# Side-chain swaps in a nanobody against a DUF1840 protein

The target was a DUF1840 domain-containing protein from Gammaproteobacteria, possibly represented by just one domain.

Target sequence: MLVTFKTKYYSEITLFGHIATHLLNIMGHSGTVPGAFRPEELPAALQKLMIAVDDKTNMTTDTTIDDDNDDEHDVSLRSRALPVIALLQSAIDANVNVMWE

Starting nanobody (VHH): DVQLVESGGGLVQPGGSLRLSCAASGFISSILEMGWFRQAPGKEREFIGAISRSSGNIYYEVSEKGRFTISRDNSKNTLYLQMNSLRPEDTAVYYCAAEVLPSLLNIQIYWGQGTLVTVSS

Computed backbone of the complex, before any changes:
Amino acid sequence: MLVTFKTKYYSEITLFGHIATHLLNIMGHSGTVPGAFRPEELPAALQKLMIAVDDKTNMTTDTTIDDDNDDEHDVSLRSRALPVIALLQSAIDANVNVMWE
Amino acid sequence: DVQLVESGGGLVQPGGSLRLSCAASGFISSILEMGWFRQAPGKEREFIGAISRSSGNIYYEVSEKGRFTISRDNSKNTLYLQMNSLRPEDTAVYYCAAEVLPSLLNIQIYWGQGTLVTVSS
Repeated sequence: MLVTFKTKYYSEITLFGHIATHLLNIMGHSGTVPGAFRPEELPAALQKLMIAVDDKTNMTTDTTIDDDNDDEHDVSLRSRALPVIALLQSAIDANVNVMWE
Repeated sequence: DVQLVESGGGLVQPGGSLRLSCAASGFISSILEMGWFRQAPGKEREFIGAISRSSGNIYYEVSEKGRFTISRDNSKNTLYLQMNSLRPEDTAVYYCAAEVLPSLLNIQIYWGQGTLVTVSS
């Protein structure tokens, strides 16, 4: 399916559903569609998403202890996370909800 | 802009096989993921699955236990859908879609025109 994130003062973001669900799980939501975050829930959701994007991205030479298959993270997830972070930040600044459907 | 052109649709007997192609052109470097959808007459559009451009990881929305297989040829910027053991209920227009990041914070979905698959008894 396709999932569209919406908030009052920012452009919508449409993603493939499996990507949207993965981002919602990172933000601490079950990933059910449709859904919403109330304004008071947005800071925690934003923080979780930002941490996950940067967590394993503290890429130093020390990350080479992974197995021989070089299991790199899918950088395309970060490419989608950045727009969603911007949408969440806009909603926080405006004190409005974020919804998806 | 990204342009998507599907091909390979047609009439096939039940139990048959068909391979659909989707050729991508334009700003293809901005494509994050490509996928297949279908729409049977009078039905809502159904997501089949997608493949990540960067990792090649494949996601299937509907687990048909290997009847449908998604693949790609990056040298030709072409997405494929291999359909085996076709049934009349697979009759639909099949659409290619691309999830595209043309600028830092702008994600858009681009669609092909569709290719008709008819499975007739």

The target's site combined strands carrying Leu2 and Ile13 to Phe16 with helices carrying His18, Ile19, Glu72, Ser79, Arg80 and Pro83. All structures and binding effects described here came from a prediction model, not from laboratory measurement.

Numbering is sequential along each chain and follows no antibody scheme. Target residues are labelled as such, and all others belong to the binder. Each step applied its swaps to the parent, the best design up to that point.

## Step 1: p.Tyr59Phe + p.Ile107Gly

This pair came out behind the starting design in the prediction. Tyr59 in CDR2 had rested against target His18, and Ile107 in CDR3 against target Ile13, Leu15, Arg80 and Pro83. The variant could not be placed reliably. Glycine probably left that largely nonpolar patch uncovered, although losing the tyrosine hydroxyl may also have mattered.

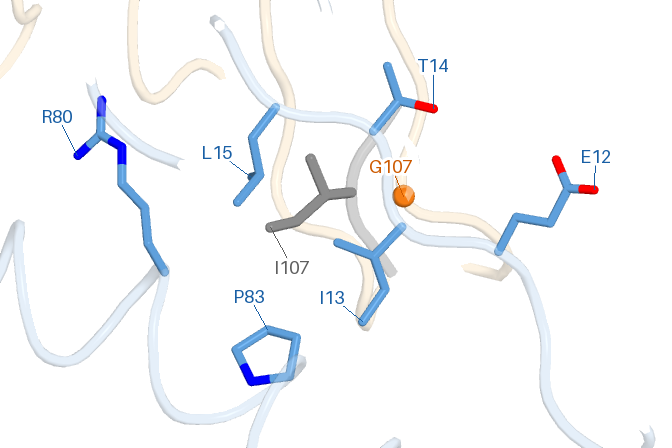
The p.Ile107Gly swap, with the old side chain gray, the new residue orange, and target residues including Ile13, Leu15, Arg80 and Pro83 blue. In every panel, a dashed line is a polar contact in that particular model; a bond that most other predictions lack is treated as absent in the text.

## Step 2: p.Ser55Arg + p.Ile107Phe

By the model, these swaps made the nanobody far less likely to bind. Ser55 in CDR2 had only grazed target Asp74, whereas Ile107 had been closely engaged. No dependable complex emerged, perhaps because a rigid ring could not fit where the branched isoleucine had.

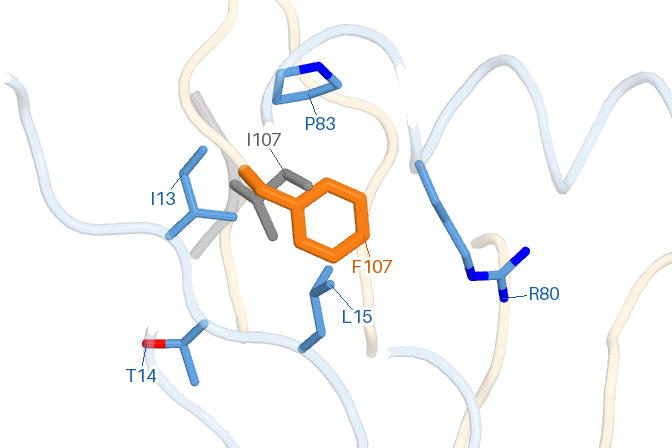
The p.Ile107Phe swap beside target Ile13, Leu15, Arg80 and Pro83.

## Step 3: p.Leu32Thr + p.Leu104Phe

The prediction put this variant about level with the parent, which was kept. In CDR1, the smaller Thr32 retained leucine's contact with target Arg80 but not with target Ser79. In CDR3, Phe104 lost a faint touch on target Pro83, and Ala97 stopped packing against target Phe16. These contacts appeared dispensable.

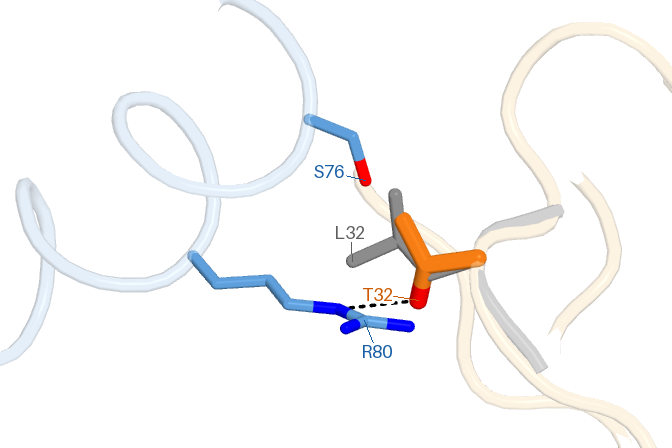
The p.Leu32Thr swap near target Ser76 and Arg80, with the old binder overlaid on the new pose.

## Step 4: p.Glu33Trp + p.Leu101Tyr + p.Leu105Met

Together, these swaps fell far behind in the prediction. Glu33 in CDR1 had lain against target Phe16, hydrogen-bonded to target His18 and formed a salt bridge with target Arg80. In CDR3, Leu101 had met target Ser79, and Leu105 target Leu82 and Ala86. The variant had no trustworthy placement. Trading the carboxylate for a bulky indole was a plausible cause, inseparable from the leucine swaps.

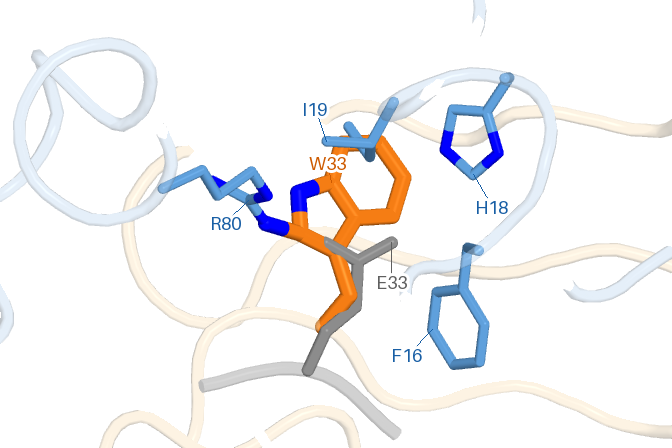
The p.Glu33Trp swap among target Phe16, His18, Ile19 and Arg80.

## Step 5: p.Ala98Arg + p.Ile107Asp

With these charges in CDR3, binding was much less likely, by the model. Ala98 had just brushed target Phe16, and Ile107 had covered the patch around target Leu15. The binding geometry became uncertain. Despite nearby target Arg80, burying an aspartate there was probably costly, and the new arginine may have lacked room.

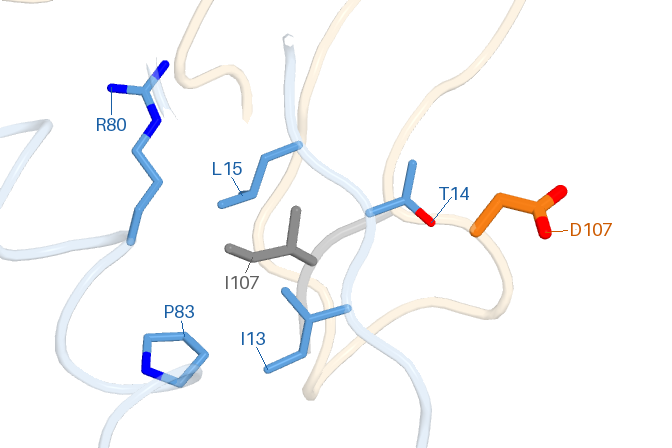
The p.Ile107Asp swap near target Leu15, Arg80 and Pro83, with the variant overlaid on the parent's pose.

## Step 6: p.Met34Asp + p.Glu99Asn

The variant trailed the parent in the prediction. Glu99 in CDR3 had packed against target Leu15, Phe16 and Arg80, with a hydrogen bond to that phenylalanine's backbone and a salt bridge to the arginine. The shorter, neutral Asn99 kept only the packing against target Phe16, which likely explained the decline. Position 34 in CDR1 skimmed the same residue before and after.

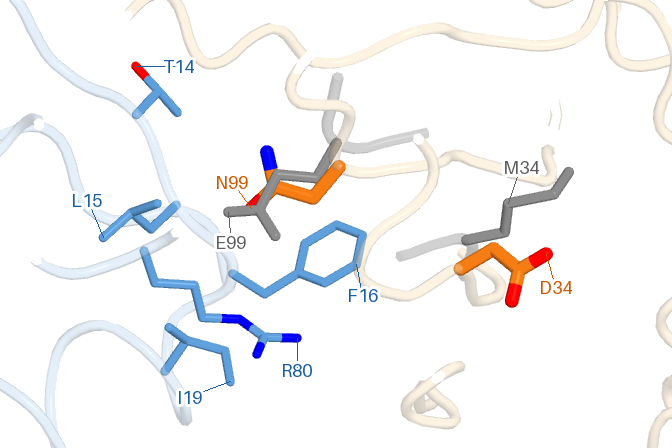
The p.Glu99Asn + p.Met34Asp swaps with target Leu15, Phe16 and Arg80.

## Step 7: p.Glu33Asp + p.Leu104Val

Predicted binding was essentially unchanged, so the parent stayed. Asp33 lost the hydrogen bond to target His18 but preserved the packing against target Phe16 and the salt bridge to target Arg80, suggesting that charge mattered more than reach. Val104 remained peripheral. Elsewhere, Ser54 gained contact with target Glu72, while Leu32 and Leu105 shed some packing.

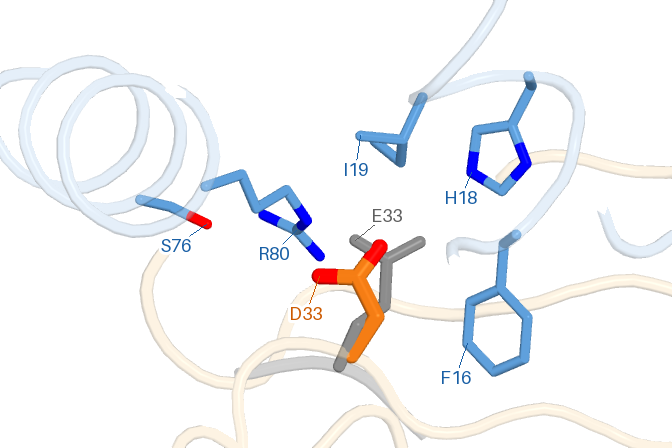
The p.Glu33Asp swap facing target Phe16, His18 and Arg80.

## Step 8: p.Met34Thr + p.Ser54Arg

This pair came out ahead in the prediction and was carried forward. Ser54 in CDR2 had hydrogen-bonded to target Asp74. Arg54 instead lay against target Glu72, adding a salt bridge and a backbone hydrogen bond. A long cation plausibly suited this acidic stretch, though Thr34, still only grazing target Phe16, may have contributed. Packing lapsed between Ala97 and target Phe16, and between Leu105 and target Ala86.

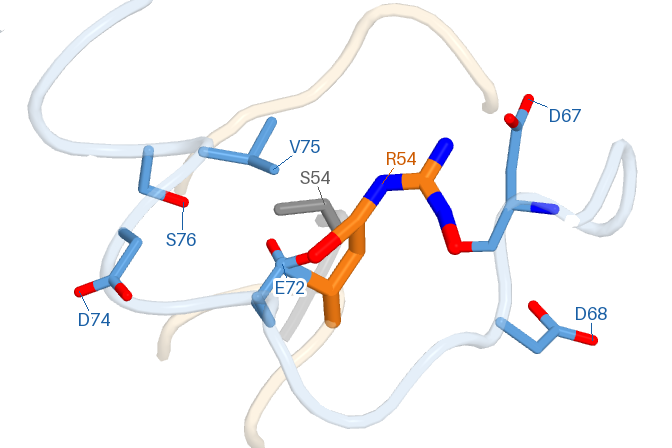
The p.Ser54Arg swap beside target Asp67, Asp68, Glu72 and Asp74.

## Step 9: p.Ala97Lys + p.Ile107Asn + p.Ile109Pro

The model rated this CDR3 variant far less likely to bind. In the parent, Ile107 had contacted target Leu15, Arg80 and Pro83, Ile109 had met target Thr14, and Ala97 had brushed target Phe16. No convincing arrangement remained. Polar groups on a nonpolar surface, or proline's constraint on the backbone, could have been responsible.

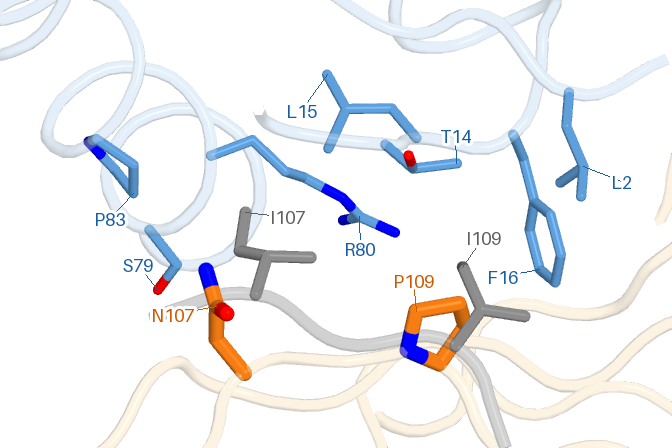
The p.Ile107Asn + p.Ile109Pro swaps near target Thr14, Leu15 and Pro83, with the variant overlaid on the parent's pose.

## Step 10: p.Arg54Lys + p.Ser55Lys + p.Tyr59Ser

These CDR2 swaps came out behind in the prediction. Lys54 still touched target Glu72 but lacked arginine's salt bridge and backbone hydrogen bond. Position 55 shifted from target Glu72 to target Asp71, and Ser59 stayed against target His18. Extra positive charge was apparently not enough without suitable geometry.

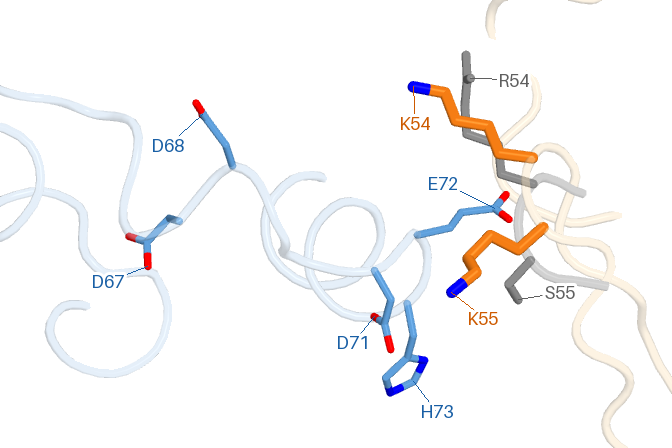
The p.Ser55Lys + p.Arg54Lys swaps near target Asp71, Glu72 and His73.

## Step 11: p.Glu33Ser + p.Leu105Ile

Binding became less likely, by the model. Ser33 remained against target Phe16 but hydrogen-bonded to target Arg80 instead of target His18. Leu105 had packed against target Leu82 and Pro83, whereas Ile105 only skimmed target Tyr10 and Pro83. Either the missing negative charge or the looser packing could have accounted for the result.

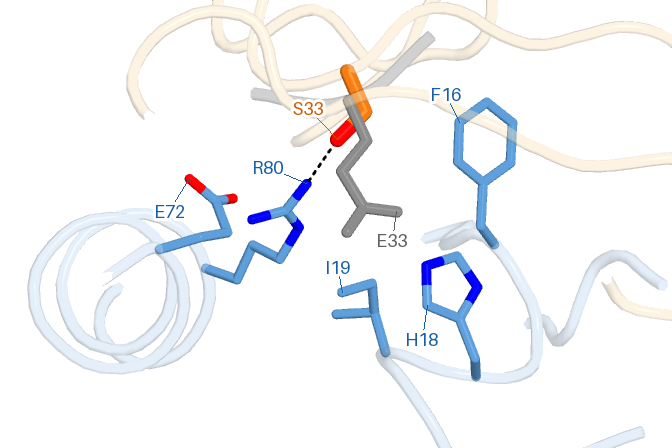
The p.Glu33Ser swap with target Phe16, His18 and Arg80.

## Step 12: p.Arg53Ser + p.Arg54Ser + p.Leu105His

The prediction placed this combination behind the parent. Removing both CDR2 arginines ended their contacts with target Glu72, marginal for Arg53 and extensive for Arg54. The more polar His105 merely brushed target Pro83 and no longer met target Leu82. Both regions may have shared in the loss.

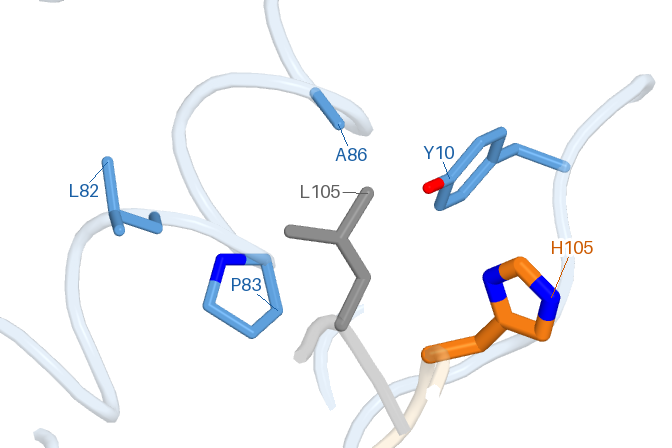
The p.Leu105His swap near target Tyr10, Leu82, Pro83 and Ala86.

## Step 13: p.Thr34Phe + p.Leu105Phe + p.Ile107Trp

These aromatic swaps left the design far behind in the prediction. Thr34 had lightly touched target Phe16, while Leu105 and Ile107 had both rested on target Pro83. The model found no reliable fit. Crowding at position 107 would agree with step 2, but any of the rings could have interfered.

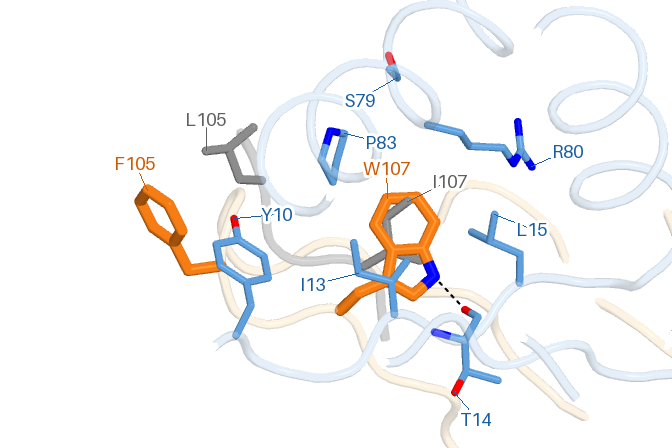
The p.Ile107Trp + p.Leu105Phe swaps beside target Tyr10, Leu15, Arg80 and Pro83.

## Step 14: p.Leu32Phe + p.Leu104Pro + p.Asn106Thr

By the model, this variant was more likely to bind, and it became the parent. Phe32 kept leucine's contacts with target Ser79 and Arg80 and also reached target Ser76. In CDR3, Pro104 and Thr106 lightly touched the helix around target Pro83. Glu33, Ala97 and Leu101 gained packing against target His18, Phe16 and Arg80, respectively. Broader coverage, perhaps with a stiffer loop, seemingly outweighed the loss of Arg54's salt bridge and some packing by Arg54 and Leu105.

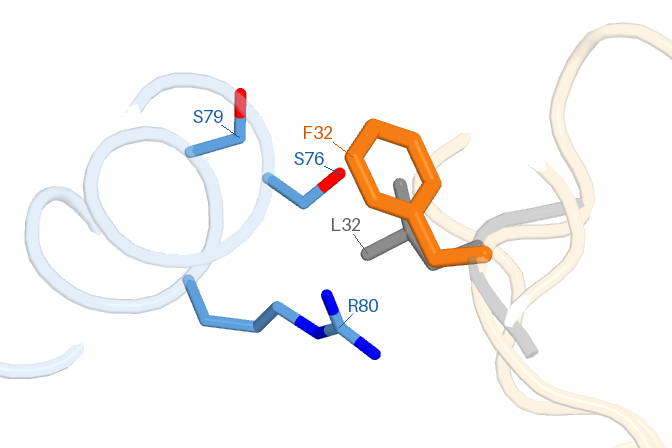
The p.Leu32Phe swap against target Ser76, Ser79 and Arg80.

## Step 15: p.Pro102Val + p.Ile109Val

The two CDR3 valines moved the design ahead in the prediction and were retained. Position 102 made no stable target contact either way, and Val109 met target Leu2, Thr14 and Phe16 just as isoleucine had, so local contacts did not explain the gain. The binder may have settled differently: Glu33 reached target Ile19, framework Phe47 met target Phe16, and framework Glu61 hydrogen-bonded to the backbone of target Met1. Some packing against target His18, Ser76 and Ser79 was lost.

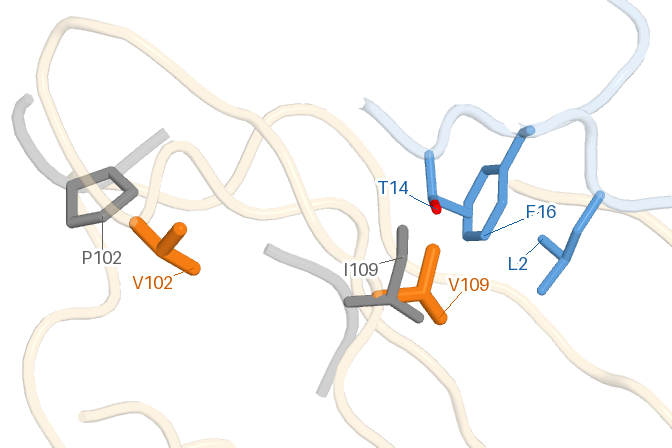
The p.Ile109Val + p.Pro102Val swaps with target Leu2, Thr14 and Phe16.

## Step 16: p.Phe32Glu + p.Ser52Gln + p.Arg54Asn

This set was much less likely to bind, by the model. Glu32 hydrogen-bonded to target Ser76 and Ser79 and still met target Arg80. In CDR2, Gln52 made only glancing contacts, and Asn54 lost arginine's light touch on target Glu72 and Val75. The contacts gained in step 15 disappeared. The new hydrogen bonds apparently could not compensate, and a more negative binder may have been disfavored near the target's acidic stretch.

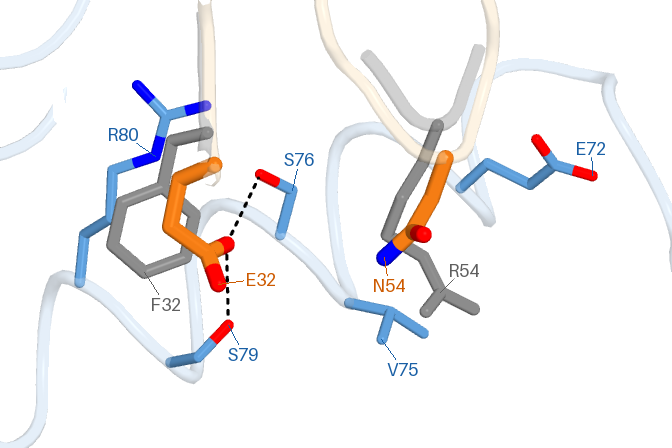
The p.Phe32Glu + p.Arg54Asn swaps near target Glu72, Ser76, Ser79 and Arg80.

## Step 17: p.Arg54Ser + p.Val109Ile

Restoring these starting residues put the design far behind in the prediction. Ser54 had no lasting target contact. Ile109 kept target Leu2 and Thr14 but, along with Phe47 and Ala97, no longer packed against target Phe16. Leu105 also lost a backbone hydrogen bond to target Tyr10. Poorer enclosure of the target's ring and the missing positive charge were both plausible causes.

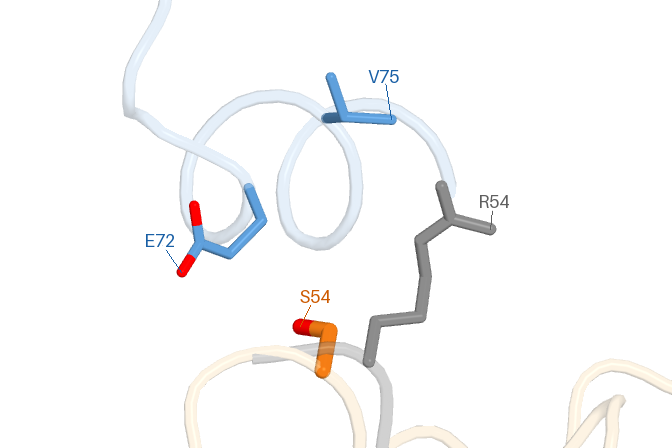
The p.Arg54Ser swap beside target Glu72 and Val75.

## Step 18: p.Ser55Thr + p.Ser103Asn

The model found this variant about as likely to bind as the parent, and it was not adopted. Thr55 leaned on target Glu72, where serine had grazed target His73. Position 103 in CDR3 had no consistent target contact before or after. Both sites seemed to tolerate modest polar changes.

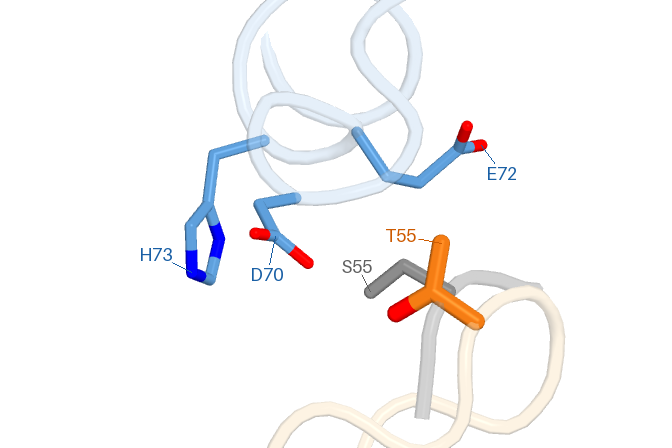
The p.Ser55Thr swap near target Asp70, Glu72 and His73.

## Step 19: p.Arg54Ile + p.Glu99Met

These nonpolar replacements came out far behind in the prediction. Met99 lay against target Leu15, Phe16 and Ile19 but lacked glutamate's backbone-directed hydrogen bond and its salt bridge to target Arg80. Glu33 lost its bridge to that arginine too, Phe32 and Phe47 lost some packing, and Ile54 had no stable target contact. As in step 6, packing seemed a poor substitute for the carboxylate.

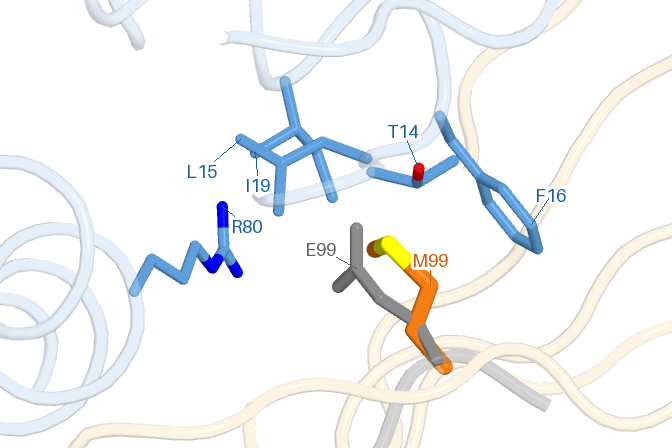
The p.Glu99Met swap among target Leu15, Phe16, Ile19 and Arg80.

## The resulting design

The best design came from step 15 and was far more likely to bind than the start, by the model, with a confidently predicted interface. It carried p.Leu32Phe + p.Met34Thr + p.Ser54Arg + p.Pro102Val + p.Leu104Pro + p.Asn106Thr + p.Ile109Val.

Final sequence: DVQLVESGGGLVQPGGSLRLSCAASGFISSIFETGWFRQAPGKEREFIGAISRRSGNIYYEVSEKGRFTISRDNSKNTLYLQMNSLRPEDTAVYYCAAEVLVSPLTIQVYWGQGTLVTVSS

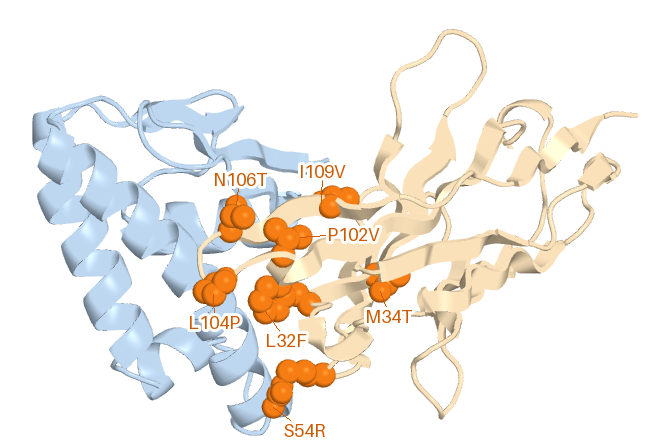
The whole final complex, with the target pale blue, the binder pale orange, and side chains that differ from the start as orange spheres.

## What the predictions favored

No swap was tested alone, so these preferences are inferences. The predictions favored a nonpolar surface around target Leu2 and Phe16, supplied by Phe37, Phe47, Ala50, Ala97, Val109 and Trp111. Beside it, Ile107 covered target Ile13, Leu15, Arg80 and Pro83 and paired backbone to backbone with target Thr14, while Thr106 and Gln108 hydrogen-bonded to the backbone of target Glu12.

They also favored acids facing target Arg80: glutamate at binder position 99, and glutamate or aspartate at 33. Phenylalanine at 32 accompanied a gain, as did arginine at 54 near the target's acidic stretch. Every variant that removed Arg54 fell behind, even once its direct contacts were faint. Positions 103 and 104 appeared more permissive.

Above all, the predictions favored keeping a medium-sized, branched hydrophobe at binder position 107 and avoiding glycine, polar or aromatic residues there. They also argued against neutralizing positions 33 or 99, even where the replacement still packed against the target.